Variants of an Antibody Fv on the GspE N-Terminal Domain

The chemical problem here is a mixed surface. Greasy and aromatic side chains lie beside lysines and acidic groups, so a binder has to cover oil without stranding charge. The target is the N-terminal domain of a type II secretion system protein, GspE, from an unclassified Elusimicrobiota bacterium. GspE proteins are the ATPases that power this secretion machinery. Everything that follows, structures and outcomes alike, is computed; no assay stands behind it.

Target sequence: MPDEICAVLFYAGLLDKDRLKSAQDTAARDGLPQNRIPQVIVDSGWATRDAVLQALAKAWYIPVGAAPAPGTPRSEFLSLDLCRKRFVLPLSSDGRRLRVACAEPLDAMAINEIRQLTGLEVEPVLLLAGEIAAALE

Starting Fv, VH then VL: VH: QVQLQQPGAELVKPGASVKLSCKASGYTSTPLLINWVKQRPGQGLEWIGNINLLLGITHYNEKFKNKATLTVDTSSSTAYMQLSSLTSDDSAVYYCANVGYNGAYWGQGTLVTVSA VL: DIVMTQAAPSVPVTPGESVSISCRSSKSVEFFDGVDLLYWFLQRPGQSPQLLIYRGSNRASGVPDRFSGSGSGTAFTLRISRVEAEDVGVYYCLQNGNIFMTFGAGTKLELK

The two are predicted to dock like this:
């Protein structure tokens, strides 16, 4: 099975195999995890943010989120150390659910840790990796 | 299992336009890419273009850029191809098809007959 | 553009014989991890194309095991052992590796 991100984007008709391979190679060359491949594609101008994220959101059943405006204070629902460890960004809560931005589906360990620390159910939303990274600086 | 449903036939006059439909069902997890293929009587298969049912993103064979216009109605999972300025050269069967990693699915085709 | 070539426009066959149909691409159709995005279809008279082989060598569900695909990169072969009368039709190869679909011109299998 090819890499899930690349397969989703290819069979959605967003990029050809050569551009997807190039994006995969760029991420690998820079030592970046596979969840950075969508950011590489958008930065290269090969597809828009919305096209890439909507395709992945459909495949992963995770809605696309809105990136915080530059300079927006990070919410305090999770410590910065945990956000960096799990590569997540807490956005908002309704008192029962915590909306958490992620660049790929969260594993059960991450979800359980956030649930135990906050007492809230995790509601993931999808952002580009660079949007999360910028907010965690 | 993906299923693609097309009407059987369209009879049209030269110079008119026709809008062909391809209704998709049986897919669950990925945006479905619908390809359109032309086959004149006794001839081979010729790719026209494709459209993504979720995103509406299109690609066209250069030969058909001025002949075919692809659109979608996402709410009904239906892709459309409009053929314009019809001539006898446009008389053909038009298929919609999806080609995936583990299979491929074809509609039954719509026979378009352009007759004065 | 990738050009797909099926050099033989027709192949006459006697039922029970084995035959091979060739398809060449002008560029590699290889996808990630060495997977070839090469497909074989049979179109029987009056019918839509039917998938036989996907990704070069994988038989589609319901396709008899007398059909097999082989090859890699730019050269591919569909083999039909013990041909039956119902195998008559036109065989097309297809590449799907650059967003555009590109078909071979087809090879007609005819009974002698």
């Amino acid at each position: 099975m090819p890499d899930e991100i690349c397969a989703v984007l290819f069979y959605a008709g967003l990029l050809d195999k050569d551009r997807l391979k190039s994006a995969q190679d760029t991420a690998a060359r820079d030592g970046l995890p596979q969840n950075r491949i969508p950011q590489v594609i958008v930065d290269s101008g090969w597809a828009t943010r919305d096209a890439v994220l909507q395709a992945l959101a459909k495949a992963w059943y995770i809605p696309v989120g809105a990136a915080p405006a530059p300079g927006t204070p990070r919410s305090e629902f999770l410590s910065l150390d945990l956000c960096r460890k799990r590569f997540v960004l807490p956005l908002s809560s309704d008192g029962r659910r915590l909306r958490v931005a992620c660049a790929e589906p969260l594993d059960a360990m991450a979800i359980n840790e956030i649930r135990q620390l906050t007492g809230l159910e995790v509601e993931p939303v999808l952002l580009l990796a660079g949007e999360i990274a910028a907010a965690l600086e | 299992q993906v299923q693609l449903q097309q009407p059987g036939a369209e009879l049209v006059k030269p110079g008119a336009s026709v809008k062909l439909s391809c209704k998709a069902s049986g897919y669950t997890s990925t945006p479905l890419l619908i390809n359109w293929v032309k086959q004149r009587p006794g001839q081979g298969l010729e790719w026209i273009g494709n459209i993504n049912l979720l995103l509406g993103i299109t690609h066209y064979n250069e030969k058909f850029k001025n002949k075919a216009t692809l659109t979608v109605d996402t709410s009904s999972s239906t892709a459309y191809m409009q053929l314009s300025s019809l001539t006898s050269d446009d008389s053909a069967v038009y298929y919609c098809a999806n080609v995936g990693y583990n299979g491929a699915y074809w509609g039954q085709g719509t026979l378009v007959t352009v007759s004065a | 553009d990738i050009v797909m070539t099926q050099a033989a426009p027709s192949v006459p066959v006697t039922p029970g014989e084995s035959v091979s149909i060739s398809c060449r691409s002008s560029k590699s159709v290889e996808f990630f991890d060495g997977v070839d995005l090469l497909y074989w279809f049979l179109q029987r008279p009056g019918q839509s194309p039917q998938l036989l082989i996907y990704r070069g060598s994988n038989r589609a569900s319901g396709v008899p095991d007398r059909f097999s695909g082989s090859g890699s990169g730019t050269a591919f072969t569909l083999r039909i052992s013990r041909v039956e009368a119902e195998d008559v039709g036109v065989y097309y190869c297809l590449q799907n590796g650059n967003i555009f679909m590109t078909f071979g011109a087809g090879t007609k299998l005819e009974l002698k």

Residues are numbered sequentially along each chain. In the starting model, VH covers one side of the site: Pro31 and Leu33 in CDR-H1 lie against target Ala12, Leu54 and Leu55 in CDR-H2 reach target Gln54, and Tyr101 in CDR-H3 meets target Met1, Pro2 and Tyr11. VL covers the other, with CDR-L1 Phe31 on target Phe10 and Lys17, and Phe32 on target Cys6, Leu20 and Lys21. Each variant below is built on the running best.

1. We begin in VH with two swaps, L33S in CDR-H1 and Y101L in CDR-H3. Leu33 packs against target Ala12 and Gly13, while Tyr101 covers target Met1, Pro2 and Tyr11. The variant is a much poorer predicted binder, and the start remains the running best. The model finds no trustworthy placement for either new residue. A likely reason is that serine is too small and polar to replace leucine's greasy contact, though the loss of the tyrosine ring may matter as much.

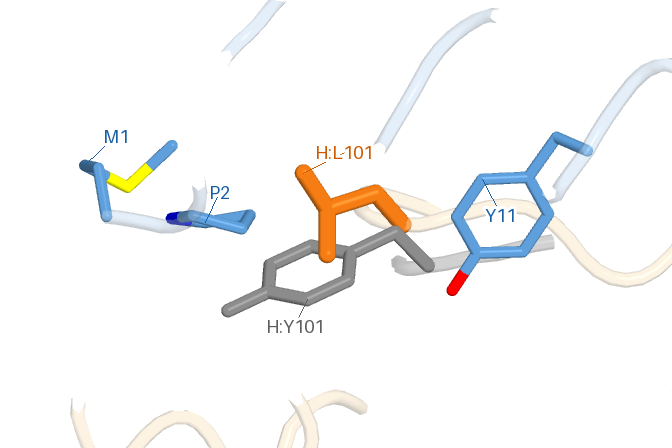
VH Y101L near target Met1, Pro2 and Tyr11, with the old side chain gray, the new one orange and the target's residues blue. Throughout, dashed lines are the polar contacts of just the one model drawn; some don't hold up in repeat predictions, and the text doesn't count them.

2. Now to VL: S28A in CDR-L1 and F100P in CDR-L3. Ser28 makes only slight contact with target Lys17, and Phe100 has no lasting contact with the target. This variant is a better predicted binder, and both swaps carry forward. Ala28 now hydrogen-bonds to target Lys17 through its backbone, and nearby VL Lys27 forms a salt bridge with target Asp18. VH gives up hydrogen bonds to target Ala59 and Tyr61. The new charge pairing probably helps, but we can't say which swap brings it about.

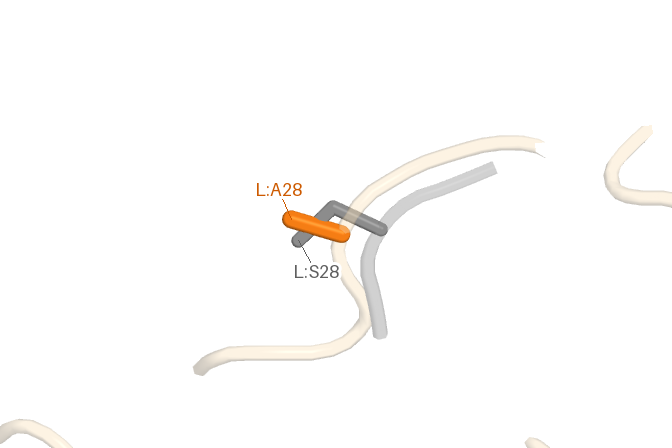
VL S28A, with no target residue close enough to be drawn.

3. The next pair is P31L in CDR-H1 of VH and G97N in CDR-L3 of VL. Pro31 packs on target Ala12 and Lys58; Gly97 pairs backbone to backbone with target Lys17. By the model, the variant is far less likely to bind, so the running best stands. Leu31 keeps both of proline's contacts. Asn97 lies against Lys17 but loses the backbone pairing, and VL Ala28 and Asn98 lose their hydrogen bonds to the same lysine. The likelier trouble is therefore at Lys17, perhaps because asparagine adds bulk where glycine had none.

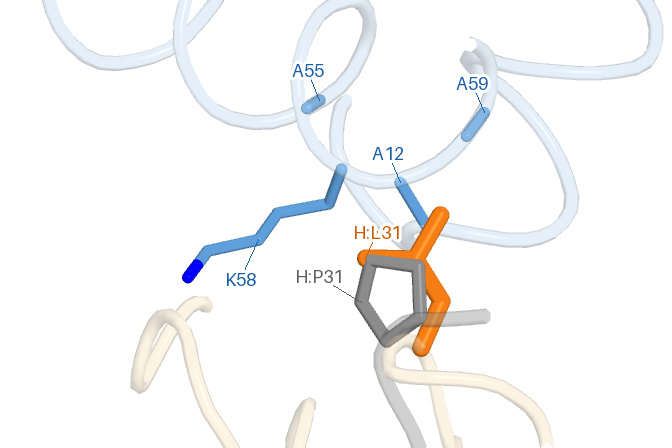
VH P31L near target Ala12, Ala55, Lys58 and Ala59.

4. Position 31 of VH comes up again with P31W, joined by V29D in CDR-L1 of VL. Pro31 still sits on target Ala12 and Lys58, and Val29 just grazes target Lys17. Predicted affinity decreases, and neither swap is kept. Trp31 reaches target Tyr11 and Ala12 but leaves Lys58. Asp29 gains a salt bridge to Lys17, as opposite charges should, yet Ala28 loses its backbone hydrogen bond there. One plausible reading is that the new salt bridge does not repay what is lost around it.

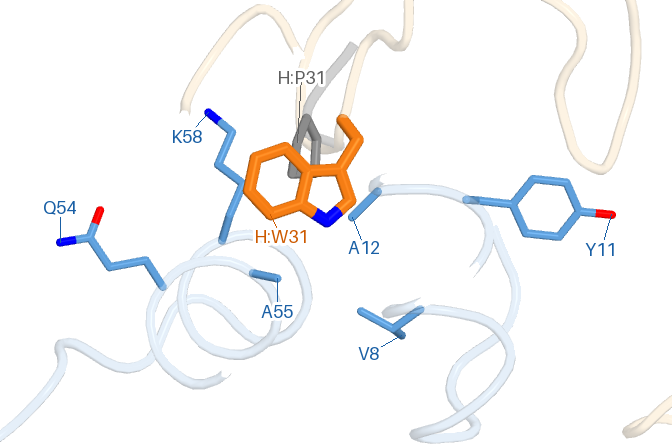
VH P31W near target Val8, Tyr11, Ala12, Gln54, Ala55 and Lys58.

5. Both swaps are in VL this time: V29T in CDR-L1 and G97Y in CDR-L3. Val29 has its glancing contact with target Lys17, and Gly97 its backbone pairing with that residue. The pair is predicted to be very harmful, and the running best is unchanged. Neither new side chain settles into a reliable position. Threonine is close to valine in size, so the large tyrosine is the more likely culprit, although the two were not separated.

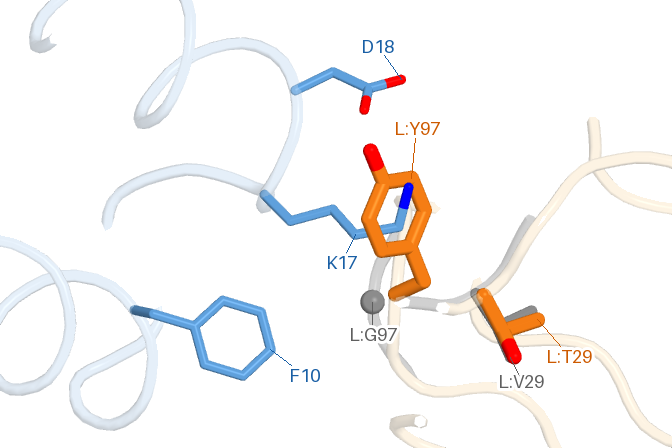
VL G97Y and V29T, laid onto the earlier design's pose, near target Phe10, Lys17 and Asp18.

6. We stay in CDR-L3 with neighboring swaps, G97V and N98E. Gly97 pairs with the backbone of target Lys17, while Asn98 hydrogen-bonds to both target Lys17 and Asp18. The variant ranks far worse, and the running best holds. No dependable arrangement emerges for either residue. Glutamate might suit Lys17, but its negative charge should be unwelcome beside Asp18, whereas neutral asparagine can serve both. Valine's added bulk may contribute too.

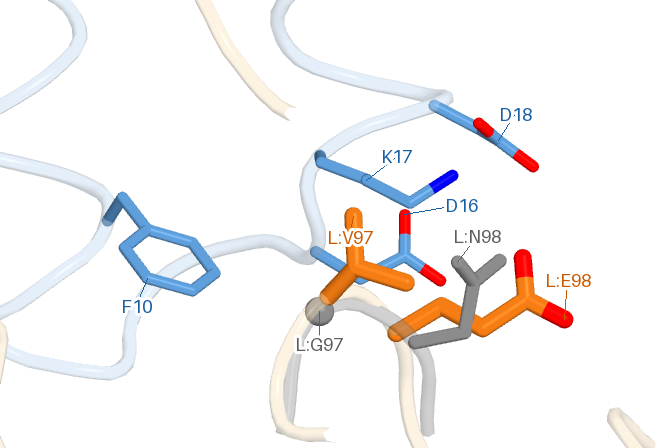
VL G97V and N98E, laid onto the earlier design's pose, near target Phe10, Asp16, Lys17 and Asp18.

7. Back in VH, the swaps are L33T in CDR-H1 and Y101M in CDR-H3. In the running best, Leu33 rests on target Gly13, and Tyr101 on target Pro2 and Tyr11. The result is a far poorer predicted binder, so both swaps are dropped. The model cannot place either residue with any assurance. Threonine is smaller and more polar than leucine, and methionine is greasy but has no aromatic ring; either shortfall could be to blame.

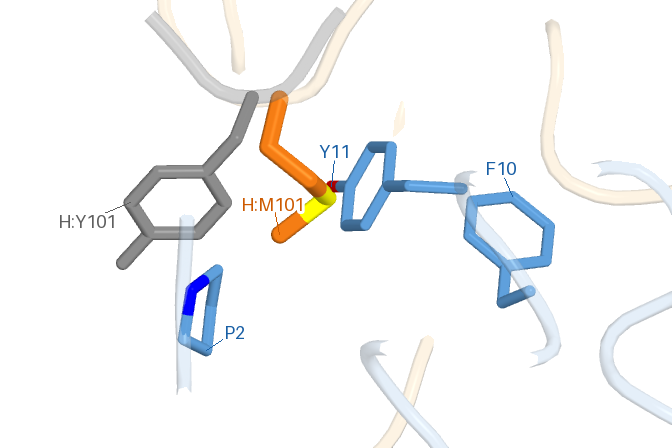
VH Y101M, laid onto the earlier design's pose, near target Pro2, Phe10 and Tyr11.

8. These two swaps sit away from the target: V99I in CDR-H3 of VH and V35T in CDR-L1 of VL. Neither valine has a lasting target contact. The variant ranks better, and both swaps join the running best. Ile99 and Thr35 don't touch the target either. Elsewhere, VL Phe31 picks up target Tyr11, while Ala28 loses its hydrogen bond to Lys17. The contacts don't clearly explain the gain.

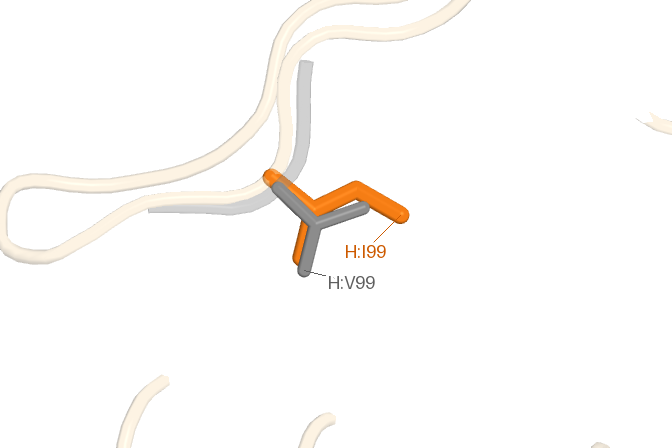
VH V99I, with no target residue close enough to be drawn.

9. Here we have Y101P in CDR-H3 of VH and I99V in CDR-L3 of VL. Tyr101 covers target Met1, Pro2 and Tyr11; Ile99 packs on target Asp16 and hydrogen-bonds to it through its backbone. By the model, this variant is much less likely to bind, and the running best stays put. Neither replacement has a pose worth trusting. Valine is only slightly smaller than isoleucine, so losing the tyrosine ring looks like the larger change, but that is an inference.

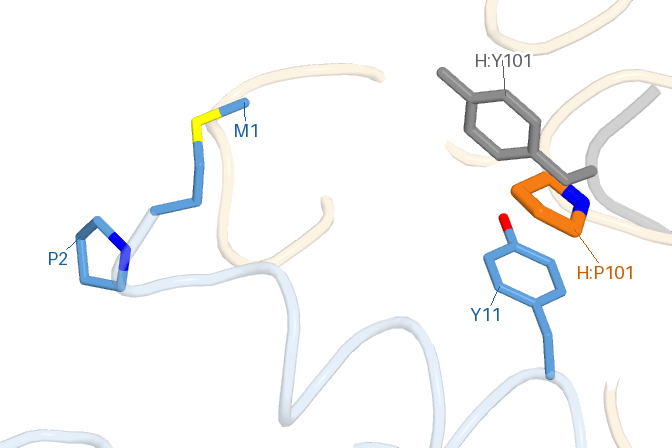
VH Y101P near target Met1, Pro2 and Tyr11.

10. What about a larger ring? The swaps are Y101W in CDR-H3 of VH and G97V in CDR-L3 of VL. Tyr101 has the same three target partners, and Gly97 its backbone pairing with target Lys17. The pair is predicted to be harmful, so neither swap is carried forward. Trp101 keeps target Tyr11 but loses Met1 and Pro2. Val97 retains the pairing and even packs on Lys17. That points toward the tryptophan, whose different size and shape may suit this spot less well.

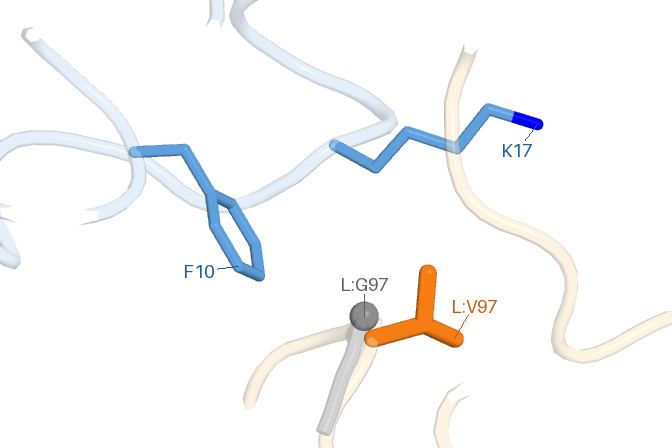
VL G97V near target Phe10 and Lys17.

11. Two VL swaps follow, F32L in CDR-L1 and G97V in CDR-L3. Phe32 packs on target Cys6, Leu20 and Lys21, and Gly97 pairs with target Lys17. Predicted affinity goes down, and the running best remains. Leu32 keeps all three contacts and adds Lys17, but Val97 loses the backbone pairing, and the salt bridge between VL Lys27 and target Asp18 disappears. Weaker polar contacts around Lys17 and Asp18 are the likely cost, whichever swap is responsible.

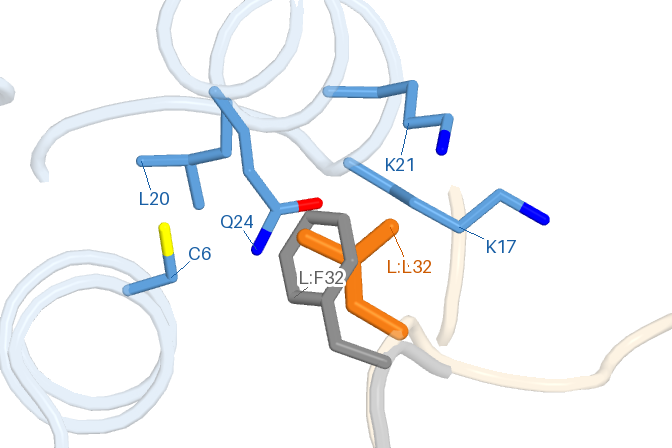
VL F32L near target Cys6, Lys17, Leu20, Lys21 and Gln24.

12. In CDR-H2 of VH, the swaps are L54Q and H59N. Leu54 packs on target Lys58; His59 hydrogen-bonds to the backbone of target Gly13 and packs on Leu14. This is a better predicted binder, and both swaps carry forward. Gln54 has no lasting target contact, while Asn59 keeps the hydrogen bond to Gly13. VL Ala28 also regains its backbone hydrogen bond to Lys17. Asparagine, smaller but still polar, seems able to do histidine's main job.

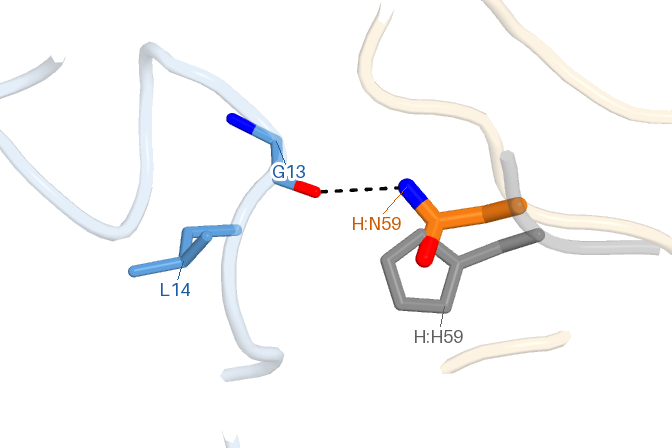
VH H59N near target Gly13 and Leu14.

13. The swaps now are N52Y in CDR-H2 of VH and N96M in CDR-L3 of VL. Asn52 hydrogen-bonds to the backbone of target Ala12, and Asn96 comes only marginally near target Phe10. The variant is a far worse predicted binder, leaving the running best as it was. The model offers no convincing position for Tyr52 or Met96. Tyrosine is much bulkier than asparagine and lacks its amide, so the Ala12 contact is probably hard to keep.

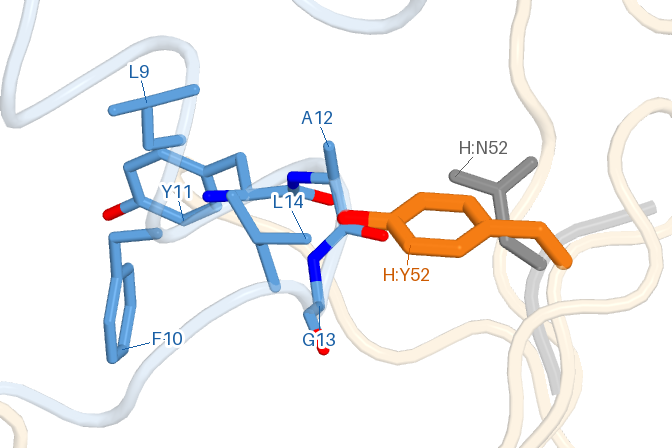
VH N52Y, laid onto the earlier design's pose, near target Leu9, Phe10, Tyr11, Ala12, Gly13 and Leu14.

14. Two neighbors in CDR-H3 of VH change together: G100Y and Y101F. Gly100 scarcely meets target Tyr11, whereas Tyr101 covers target Met1, Pro2 and Tyr11. The variant ranks worse, and neither swap is kept. Tyr100 finds no lasting partner, and Phe101 holds only Tyr11. Phenylalanine differs from tyrosine by one hydroxyl, so that polar group may matter, unless the bulk added at position 100 is what disturbs the loop.

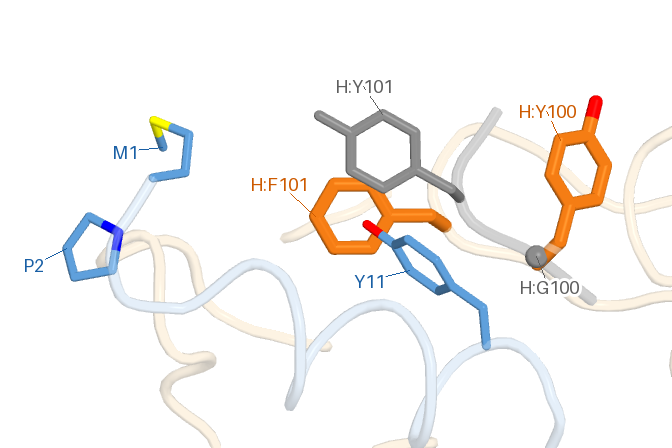
VH Y101F and G100Y near target Met1, Pro2 and Tyr11.

The overall best is therefore the variant from paragraph 12, a far better predicted binder than the start. It carries L54Q, H59N and V99I in VH, and S28A, V35T and F100P in VL.

Final Fv, VH then VL: VH: QVQLQQPGAELVKPGASVKLSCKASGYTSTPLLINWVKQRPGQGLEWIGNINLQLGITNYNEKFKNKATLTVDTSSSTAYMQLSSLTSDDSAVYYCANIGYNGAYWGQGTLVTVSA VL: DIVMTQAAPSVPVTPGESVSISCRSSKAVEFFDGTDLLYWFLQRPGQSPQLLIYRGSNRASGVPDRFSGSGSGTAFTLRISRVEAEDVGVYYCLQNGNIPMTFGAGTKLELK

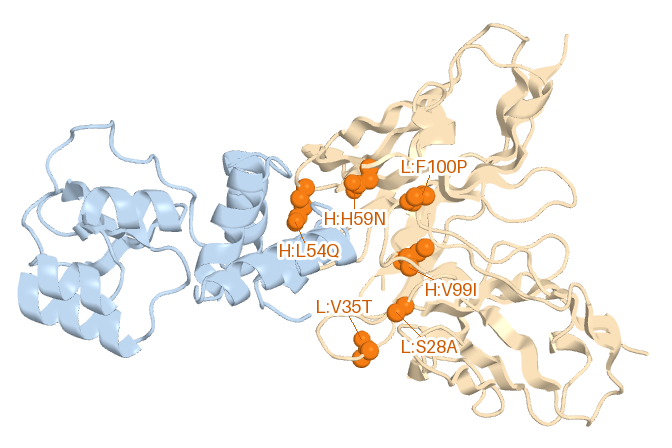
The whole final complex, with the target pale blue, the binder pale orange and the side chains that differ from the start shown as orange spheres.

So what does this target want? In VH, the predictions favor tyrosine at 101, over target Met1, Pro2 and Tyr11: leucine, methionine, proline, tryptophan and phenylalanine all fare worse, though each arrives with another swap. They favor a greasy leucine at 33, a compact proline at 31, and small amides at 52 and 59 that hydrogen-bond to the backbones of target Ala12 and Gly13.

In VL, Phe31 and Phe32 cover the greasy helix face around target Ala7, Phe10 and Leu20. Around target Lys17 and Asp18, the model favors Lys27 for its charge, glycine at 97 for its backbone pairing, and neutral Asn98, which serves both residues. Every larger side chain tried at 97 sits in a losing variant, again never alone.

The predictions warn against polar stand-ins for Leu33, bulk at VL 97, and trusting one new salt bridge to offset losses nearby. They also leave room for gains at positions that don't touch the target, even where the contacts can't tell us why.